Target, a MerR HTH family regulatory protein from Flavobacteriaceae: MSQEELIAVTTFCTSHNIEVTFIRELAAYDLVEIINRDKEEFFCSSHLPEVEKMMRLYYDLEINMEGLNAVHHLLKRIDELQHEVTRLRNRLP

Starting design, a 67-residue minibinder: PKSFSLEELANAFGKSPAARQLFALLMFAFYMLEEIVEEEEEDEDDEDVREIIDIAVEIIEELKKYL

Predicted starting complex, target first:
């Protein structure tokens, strides 16, 4: 499973009725990887759930890009801590 | 993790009630989990640890409603 399907940025933005600049801003914060191919912009379909989450947080909750970056890093840290807590829990009777 | 003040981090979430609730849940989950990991090493009552873990799980389930 090394080959990933790509989603065109313009197609994603058109179907969600948002500006392409949103995706480019995410990329500027390293929250999404844009792949340039044949003068078009794409992102990997495996990242779609994360992009959709950030879109909801940005447009529905009005969280700015620095806030999205914070959510991203906090959620990653929380996930890591949850795994460690699970390991500790498994040591208990 | 950046060394932001709590105020600076909160400001990145803006003022909408939903965004502020998400921020509070994220911070509670983060601090509670961090505390659990730090306190596991010694002399902690297993029942107290279990209770704190249960609370953290509930907070994480609540924050998932925003994601």
């Amino acid at each position: 499973m090394s080959q990933e399907e790509l989603i065109a940025v313009t197609t994603f933005c058109t179907s969600h009725n948002i500006e392409v600049t949103f995706i480019r801003e995410l990329a500027a914060y390293d929250l999404v990887e844009i792949i340039n191919r044949d003068k078009e912009e794409f992102f990997c379909s495996s990242h779609l759930p994360e992009v959709e989450k950030m879109m909801r947080l940005y447009y529905d909750l009005e969280i700015n890009m620095e806030g999205l970056n914070a959510v991203h890093h906090l959620l990653k840290r929380i996930d890591e801590l949850q795994h460690e807590v699970t390991r500790l829990r498994n040591r208990l009777p | 993790p950046k060394s932001f003040s709590l105020e600076e981090l909160a400001n990145a979430f803006g003022k909408s009630p939903a965004a502020r609730q998400l921020f509070a849940l994220l911070m509670f989950a983060f601090y509670m989990l961090e505390e659990i990991v730090e306190e596991e090493e010694e002399d902690e009552d297993d029942e107290d640890v279990r209770e704190i873990i249960d609370i953290a799980v509930e907070i994480i389930e609540e924050l998932k409603k925003y994601l």

The site is a largely helical stretch of the target, with a loop at Glu62 to Asn64 and a nonpolar face that includes Val71, Leu74, Leu75, Ile78, Leu81 and Val85. The binder lays its second helix along this face, flanked by its first and third. All structures and binding changes described here are computed, and none is measured. Each round makes substitutions in the parent sequence, the best binder up to that point.

In round 1, A12K/V37I is expected to reduce affinity. Binder Ala12 touches target Glu66, whereas Lys12 makes a backbone hydrogen bond with target Asn64. Ile37 extends valine's contact with target Glu84 to Leu81, Val85 and Leu88. Binder Phe13, however, shifts from target Ile63 and Val71 toward Asn64, Glu66 and Gly67, and binder Met27 leaves target Leu74. These nonpolar losses may outweigh the gains, and the parent is retained.

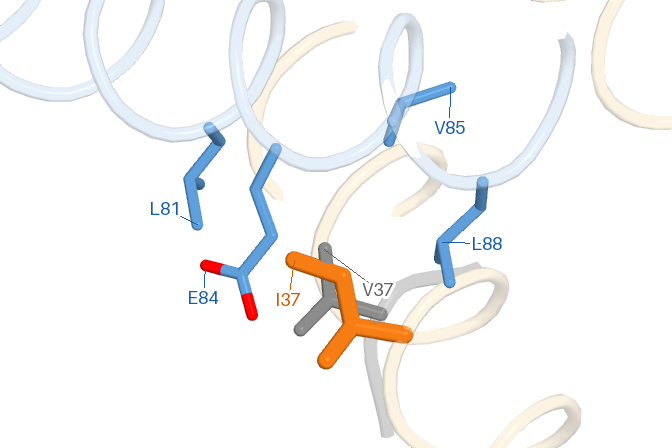
V37I beside target Leu81, Glu84, Val85 and Leu88, with the old side chain in gray, the new one in orange and target residues in blue. Throughout, dashed lines are the polar contacts of just the one model drawn; the discussion ignores those that don't recur across predictions.

Round 2 introduces A12K/G14A/E39M/I53F, and predicted binding is improved. Lys12 again bonds to target Asn64, Ala14 grazes target Glu62 and Ile63, and Met39 stays off the target. Phe53 keeps isoleucine's contact with target Val85 but not Arg89. Binder Phe13 again leaves target Ile63 and Val71, but now binder Phe23 settles against Ile63 and Gly67, which may compensate. No single substitution can be credited, and all four are carried forward.

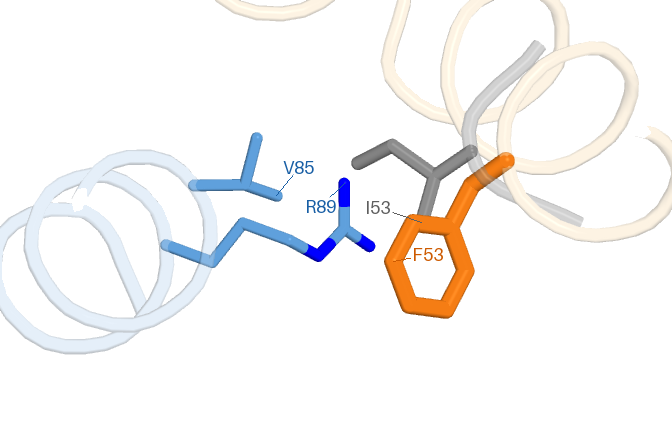
I53F with target Val85 and Arg89.

With A19G/M27L in round 3, computed binding goes down sharply. Binder Ala19 rests on target Ile63, while glycine only brushes Ile63 and Leu61. Leu27 preserves methionine's contact with target Leu74, and binder residues 14 to 16 gain contacts with the target loop. Glycine removes a methyl group and tends to loosen helices, but the contacts do not explain so large a drop. The parent stands.

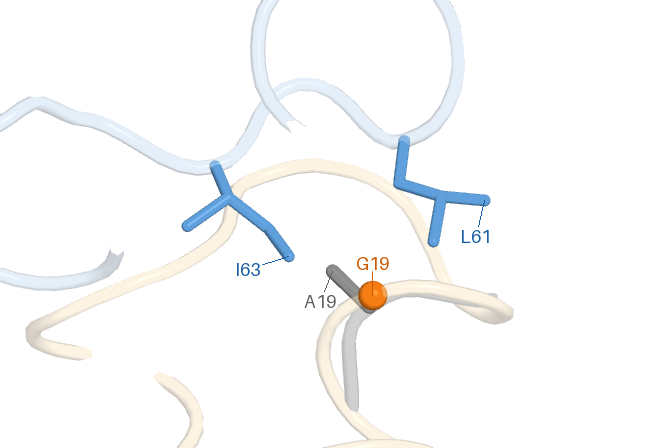
A19G with target Leu61 and Ile63.

L26I/F53I/Y66L, in round 4, comes out behind in the prediction and is discarded. Ile26 meets target Val71, Leu74 and Leu75 just as leucine does, and Ile53 regains target Arg89. Leu66 loses the contact that the longer tyrosine makes with target Leu61, although binder Leu22 picks that residue up. The lost ring could contribute, as could the poorer fit of a β-branched side chain at position 26.

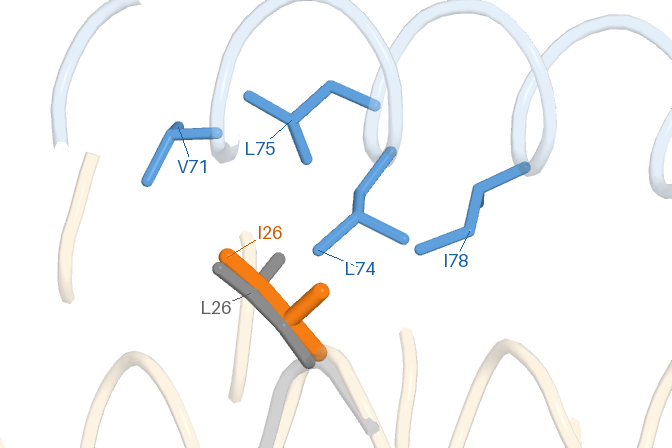
L26I with target Val71, Leu74, Leu75 and Ile78.

Round 5 tests E34R/I60Y, which is expected to reduce affinity greatly. Binder Glu34 lies against target Leu81, which Arg34 hardly reaches, and Tyr60 keeps isoleucine's contacts with target Ile78 and Gln82. The charge reversal near target Arg77 may be unfavorable, or the tyrosine too bulky, but the small contact changes establish neither. Both substitutions are dropped.

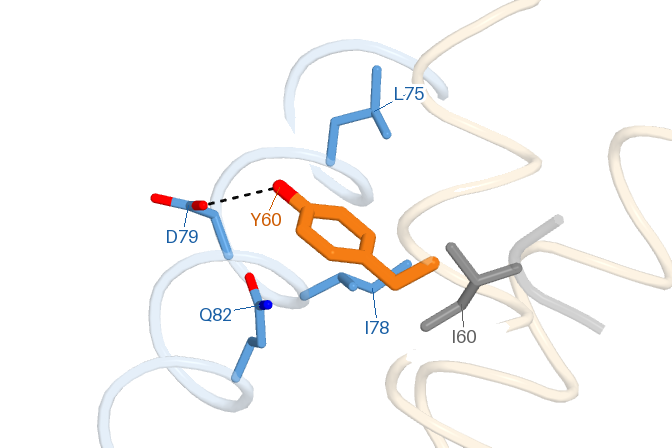
I60Y with target Leu75, Ile78, Asp79 and Gln82.

In round 6, A29I/L33R leaves predicted binding much reduced, and the parent is kept. The variant has no reliable placement on the target. In the parent, binder Ala29 touches target Ile78, and Leu33 covers target Ile78, Leu81 and Gln82. Arginine would bring a charge into this largely nonpolar patch, and isoleucine may crowd the space that alanine occupies.

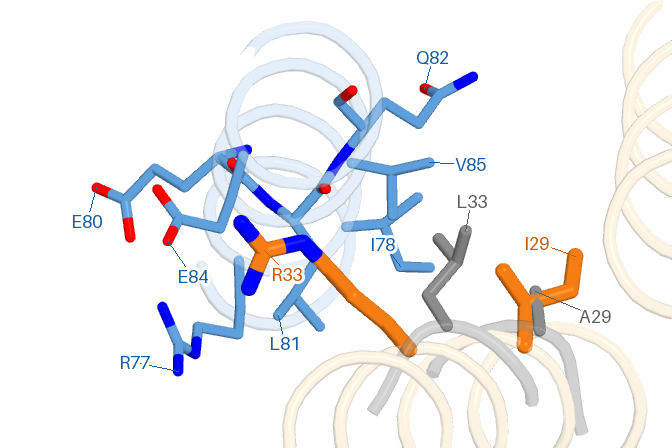
L33R and A29I, laid onto the parent's pose, with target residues including Ile78, Leu81, Gln82 and Val85.

L26D/F30Y/E40D/L67V falls far behind in the prediction in round 7 and is set aside. No dependable complex emerges. The parent uses Leu26 against target Val71, Leu74 and Leu75, Phe30 against Arg77 and Leu81, Glu40 against Leu88, and Leu67 against Lys53, Leu57 and Leu75. Burying aspartate at position 26 is a plausible cause, since a carboxylate gives up water there without gaining a partner, though all four positions touch the target.

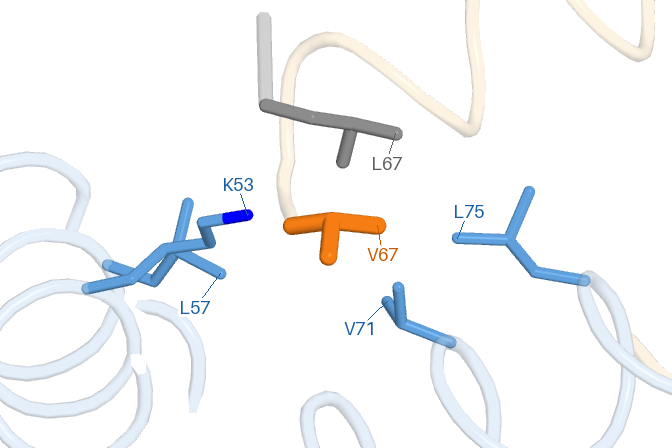
L67V with target Lys53, Leu57, Val71 and Leu75.

Round 8 combines M27L/M32L/V37I, and computed binding goes up. Leu27 gives up methionine's steady contact with target Leu74, and position 32 has none before or after. Ile37 reaches target Leu81, Val85 and Leu88 as well as Glu84, and a like-charge approach between binder Glu41 and target Glu84 disappears. Broader nonpolar coverage may help, although V37I also appears in the weaker variant of round 1, so context seems to matter. This variant becomes the parent sequence.

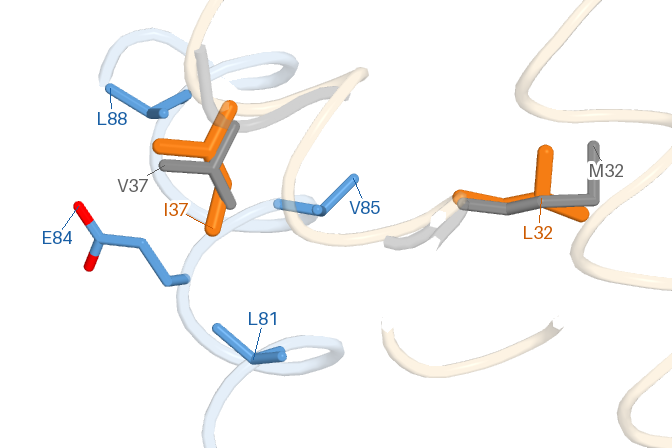
V37I and M32L with target Leu81, Glu84, Val85 and Leu88.

For I36F/F53K in round 9, predicted binding is strongly reduced, so the parent stays. Phe36 touches target Val85 as isoleucine does. Binder Phe53 by now lies against target Val85 and Arg89, and lysine keeps both contacts but sets a positive charge beside the arginine. Repulsion is a reasonable explanation, and binder Phe23 and Leu33 also lose target Leu74 and Gln82, respectively.

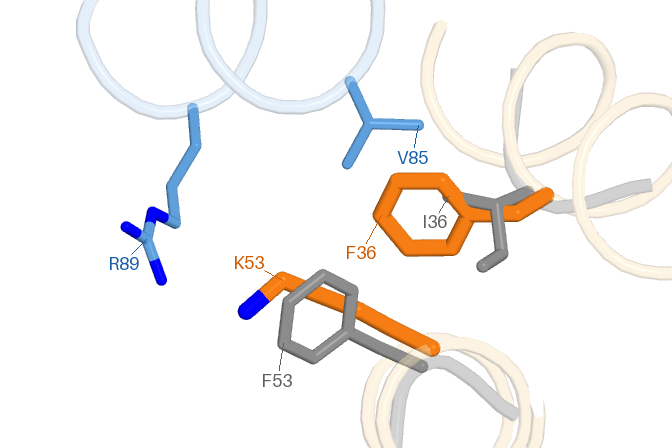
F53K and I36F with target Val85 and Arg89.

In round 10, L26H/F30R/Y66F/L67V is expected to reduce affinity severely and is not kept. Its position on the target is uncertain. Histidine replaces a leucine nestled among target Val71, Leu74, Leu75 and Ile78, and arginine replaces a phenylalanine lying on target Arg77 and Leu81. Polarity in the first place and like charges in the second could both be costly. The substitutions at 66 and 67 also alter residues that meet target Leu61 and Leu57, so the cause is unresolved.

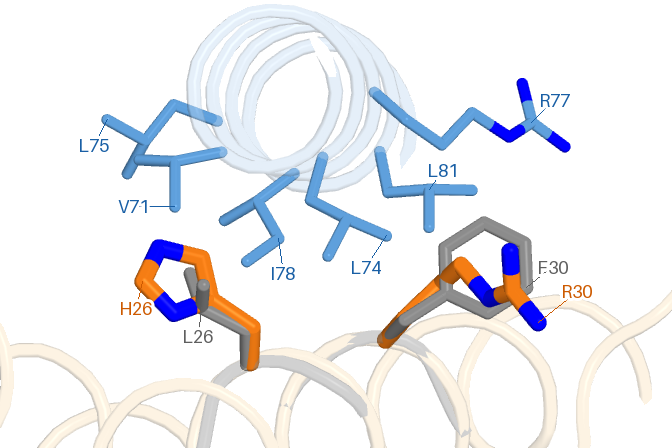
L26H and F30R with target Val71, Leu74, Leu75, Arg77, Ile78 and Leu81.

Round 11 brings F13R/A29F, and computed binding goes down steeply. Arg13 retains the backbone hydrogen bond with target Asn64 and the contacts with Glu66 and Gly67, but loses Ala70. Phe29 presses on target Ile78 and Gln82, where alanine only skims Ile78. Binder Ile60 meanwhile loses target Gln82 and Phe23 loses Leu74, suggesting that the large ring displaces existing packing. The parent is unchanged.

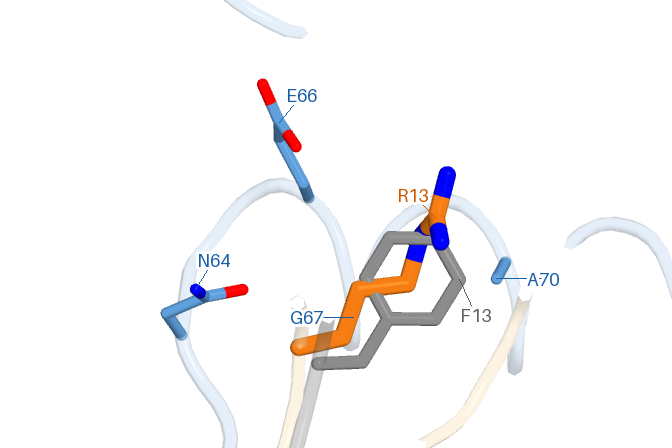
F13R with target Asn64, Glu66, Gly67 and Ala70.

F13Y/L22K comes out far behind in the round 12 prediction and is dropped. Tyr13 reproduces the contacts of phenylalanine. Binder Leu22 lightly touches target Leu57, Leu61, Ile63 and Val71, whereas lysine holds none of them, and binder Phe23, Ile37 and Leu67 also lose contacts. A charge may be poorly tolerated at the edge of this nonpolar cluster, even where the original contacts are light.

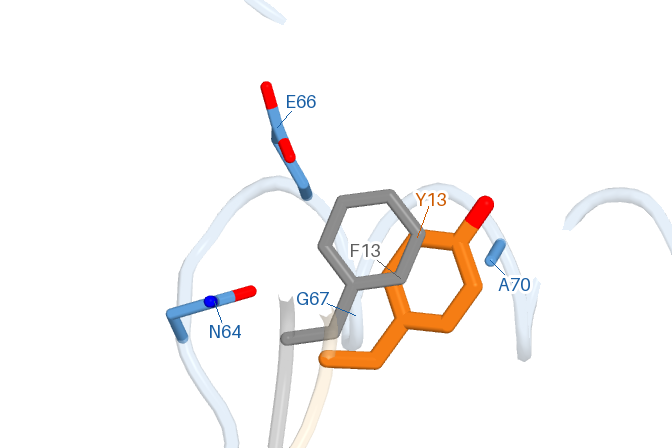
F13Y with target Asn64, Glu66, Gly67 and Ala70.

With R20K/F30V/D46L in round 13, predicted binding is essentially unchanged, and the parent is retained. Positions 20 and 46 make no lasting target contact in either form. Val30 keeps target Arg77 and trades Leu81 for Ile78. Binder Ala29 closes onto target Ile78, and binder Glu34 forms a salt bridge with target Arg77, which may offset the loss of the ring.

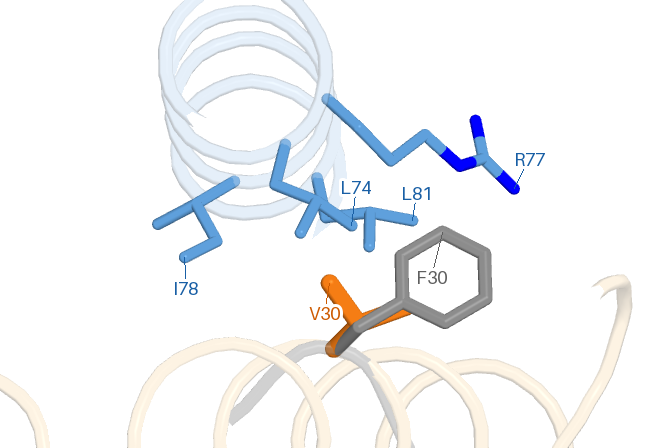
F30V with target Leu74, Arg77, Ile78 and Leu81.

In round 14, F13G/F30V is expected to enhance affinity. Val30 repeats the preceding rearrangement, including the salt bridge. Gly13 loses the ring's contacts with target Glu66, Gly67 and Ala70 but keeps the backbone hydrogen bond with Asn64. Comparison with round 13 points to glycine, which may let the binder loop settle more easily, although positions 20 and 46 also differ between the two variants. Both substitutions enter the parent sequence.

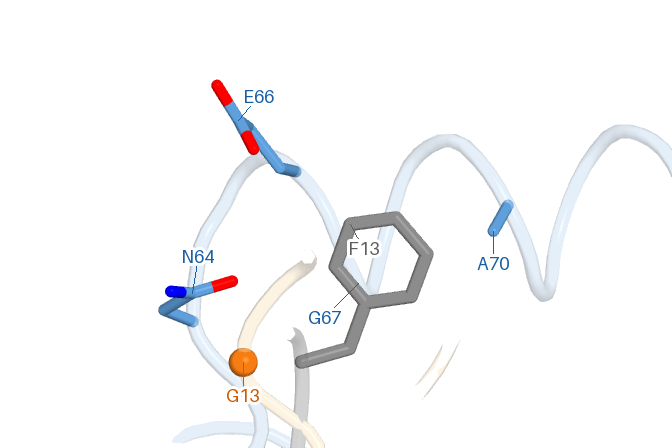
F13G with target Asn64, Glu66, Gly67 and Ala70.

Round 15 tries A19G/F23L/E42A, and computed binding holds about level. Binder Phe23 spans target Ile63, Gly67, Ala70, Val71 and Leu74, while leucine only grazes Gly67, Ala70 and Val71. Gly19 loosens the contact with target Ile63, and position 42 stays clear of the target. New contacts from binder residues 14 to 16 to target Glu62 and Ile63 may compensate. The parent remains in place.

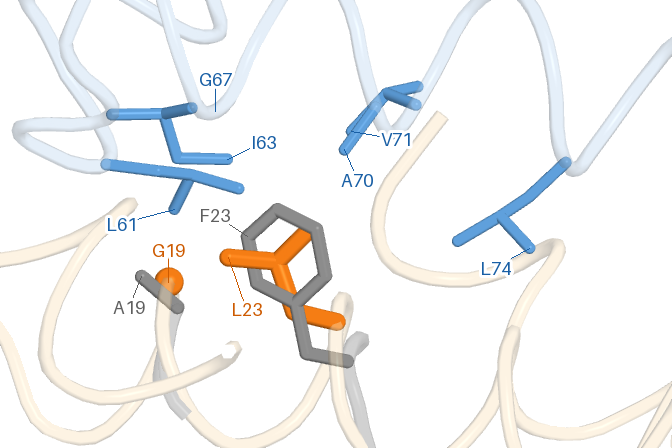
F23L and A19G with target Leu61, Ile63, Gly67, Ala70, Val71 and Leu74.

For L22K/L27V/L33A/R50H in round 16, predicted binding is greatly reduced, and the variant is discarded. It cannot be placed on the target with confidence. Alanine removes most of the side chain that covers target Ile78, Leu81 and Gln82, and lysine again occupies position 22. Either could account for the drop. Binder Leu27, now on target Leu74, and Arg50, lightly touching target Arg89, are replaced as well.

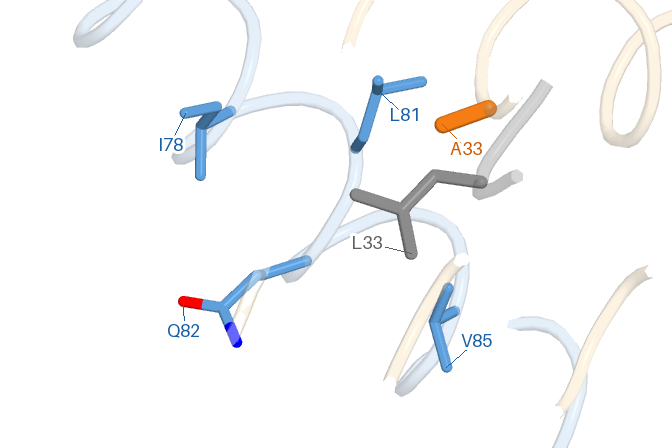
L33A with target Ile78, Leu81, Gln82 and Val85.

L9I/A19G/V57E, in round 17, comes out about even with the parent in the prediction and is not adopted. Ile9 loses leucine's faint contacts with target Ala70 and Leu74, position 57 remains away from the target, and Gly19 again only brushes target Leu61 and Ile63. Glycine at 19 thus appears tolerated in this background, so the drop in round 3 probably depends on the surrounding sequence.

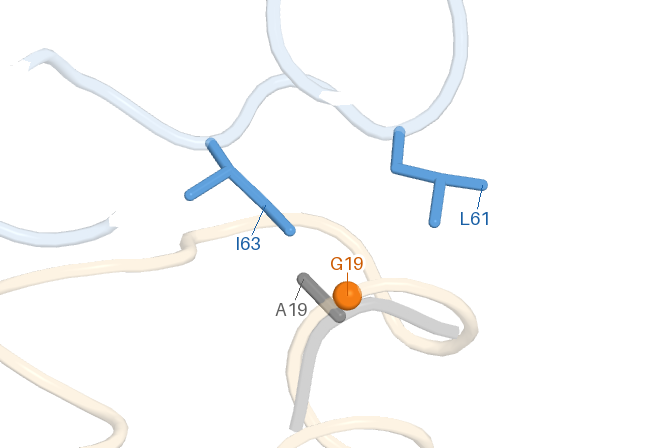
A19G with target Leu61 and Ile63.

In round 18, K12R/V30W/F53M/L63Y leaves computed binding about the same, and the parent is kept. Arg12 retains the hydrogen bond to target Asn64 and forms a salt bridge with Glu66, but loses lysine's backbone bond with Gly67. Trp30 keeps target Arg77 and exchanges Ile78 for Leu74 and Leu81. Met53 holds target Val85 but not Arg89, and binder Tyr63 sits more firmly than leucine on target Leu75 and Ile78. The gains and losses may simply cancel.

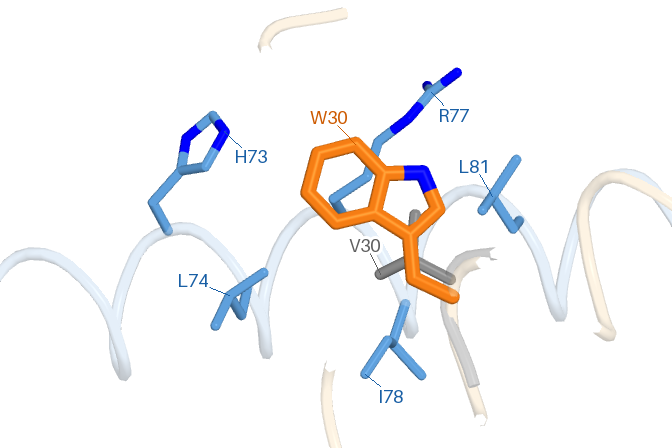
V30W with target His73, Leu74, Arg77, Ile78 and Leu81.

The best design is the round 14 variant, which carries A12K/F13G/G14A/M27L/F30V/M32L/V37I/E39M/I53F. Its interface is modelled with confidence, and its predicted binding is much improved over the start.

Final design: PKSFSLEELANKGAKSPAARQLFALLLFAVYLLEEIIEMEEEDEDDEDVREIFDIAVEIIEELKKYL

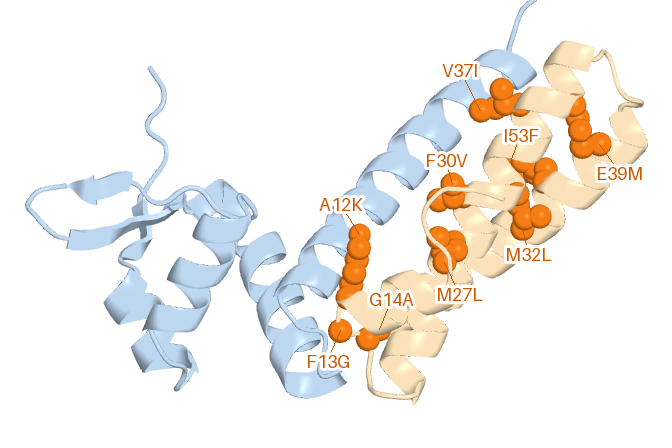
The final complex, with the target in pale blue, the binder in pale orange and side chains that differ from the start as orange spheres.

The predictions favor a continuous nonpolar face on the binder's second helix, with Leu26 on target Val71, Leu74 and Leu75, Leu33 on target Ile78 and Leu81, and Ile37 reaching target Val85 and Leu88. Small Ala29 suits the space beside target Ile78. Position 30 accommodates valine, phenylalanine or tryptophan, and with valine, binder Glu34 pairs with target Arg77. Binder Phe23 makes broad contact, though leucine appears tolerated.

At the target loop, the models favor hydrogen bonds involving the backbone, from binder Lys12 and Gly13 to Asn64 and from binder Ser16 to Leu61, with no need for a ring at position 13. On the flanks, they favor uncharged side chains, with binder Phe53 on target Val85 and Arg89, Ile60 on Gln82, Tyr66 on Leu61 and Leu67 on Leu57 and Leu75.

The predictions disfavor charged or polar residues at binder positions 22, 26 and 33, alanine at 33, bulk at 29, and positive charges at 30, 34 or 53 near target Arg77 and Arg89. Because every round changes several residues at once, these preferences are inferences from combinations.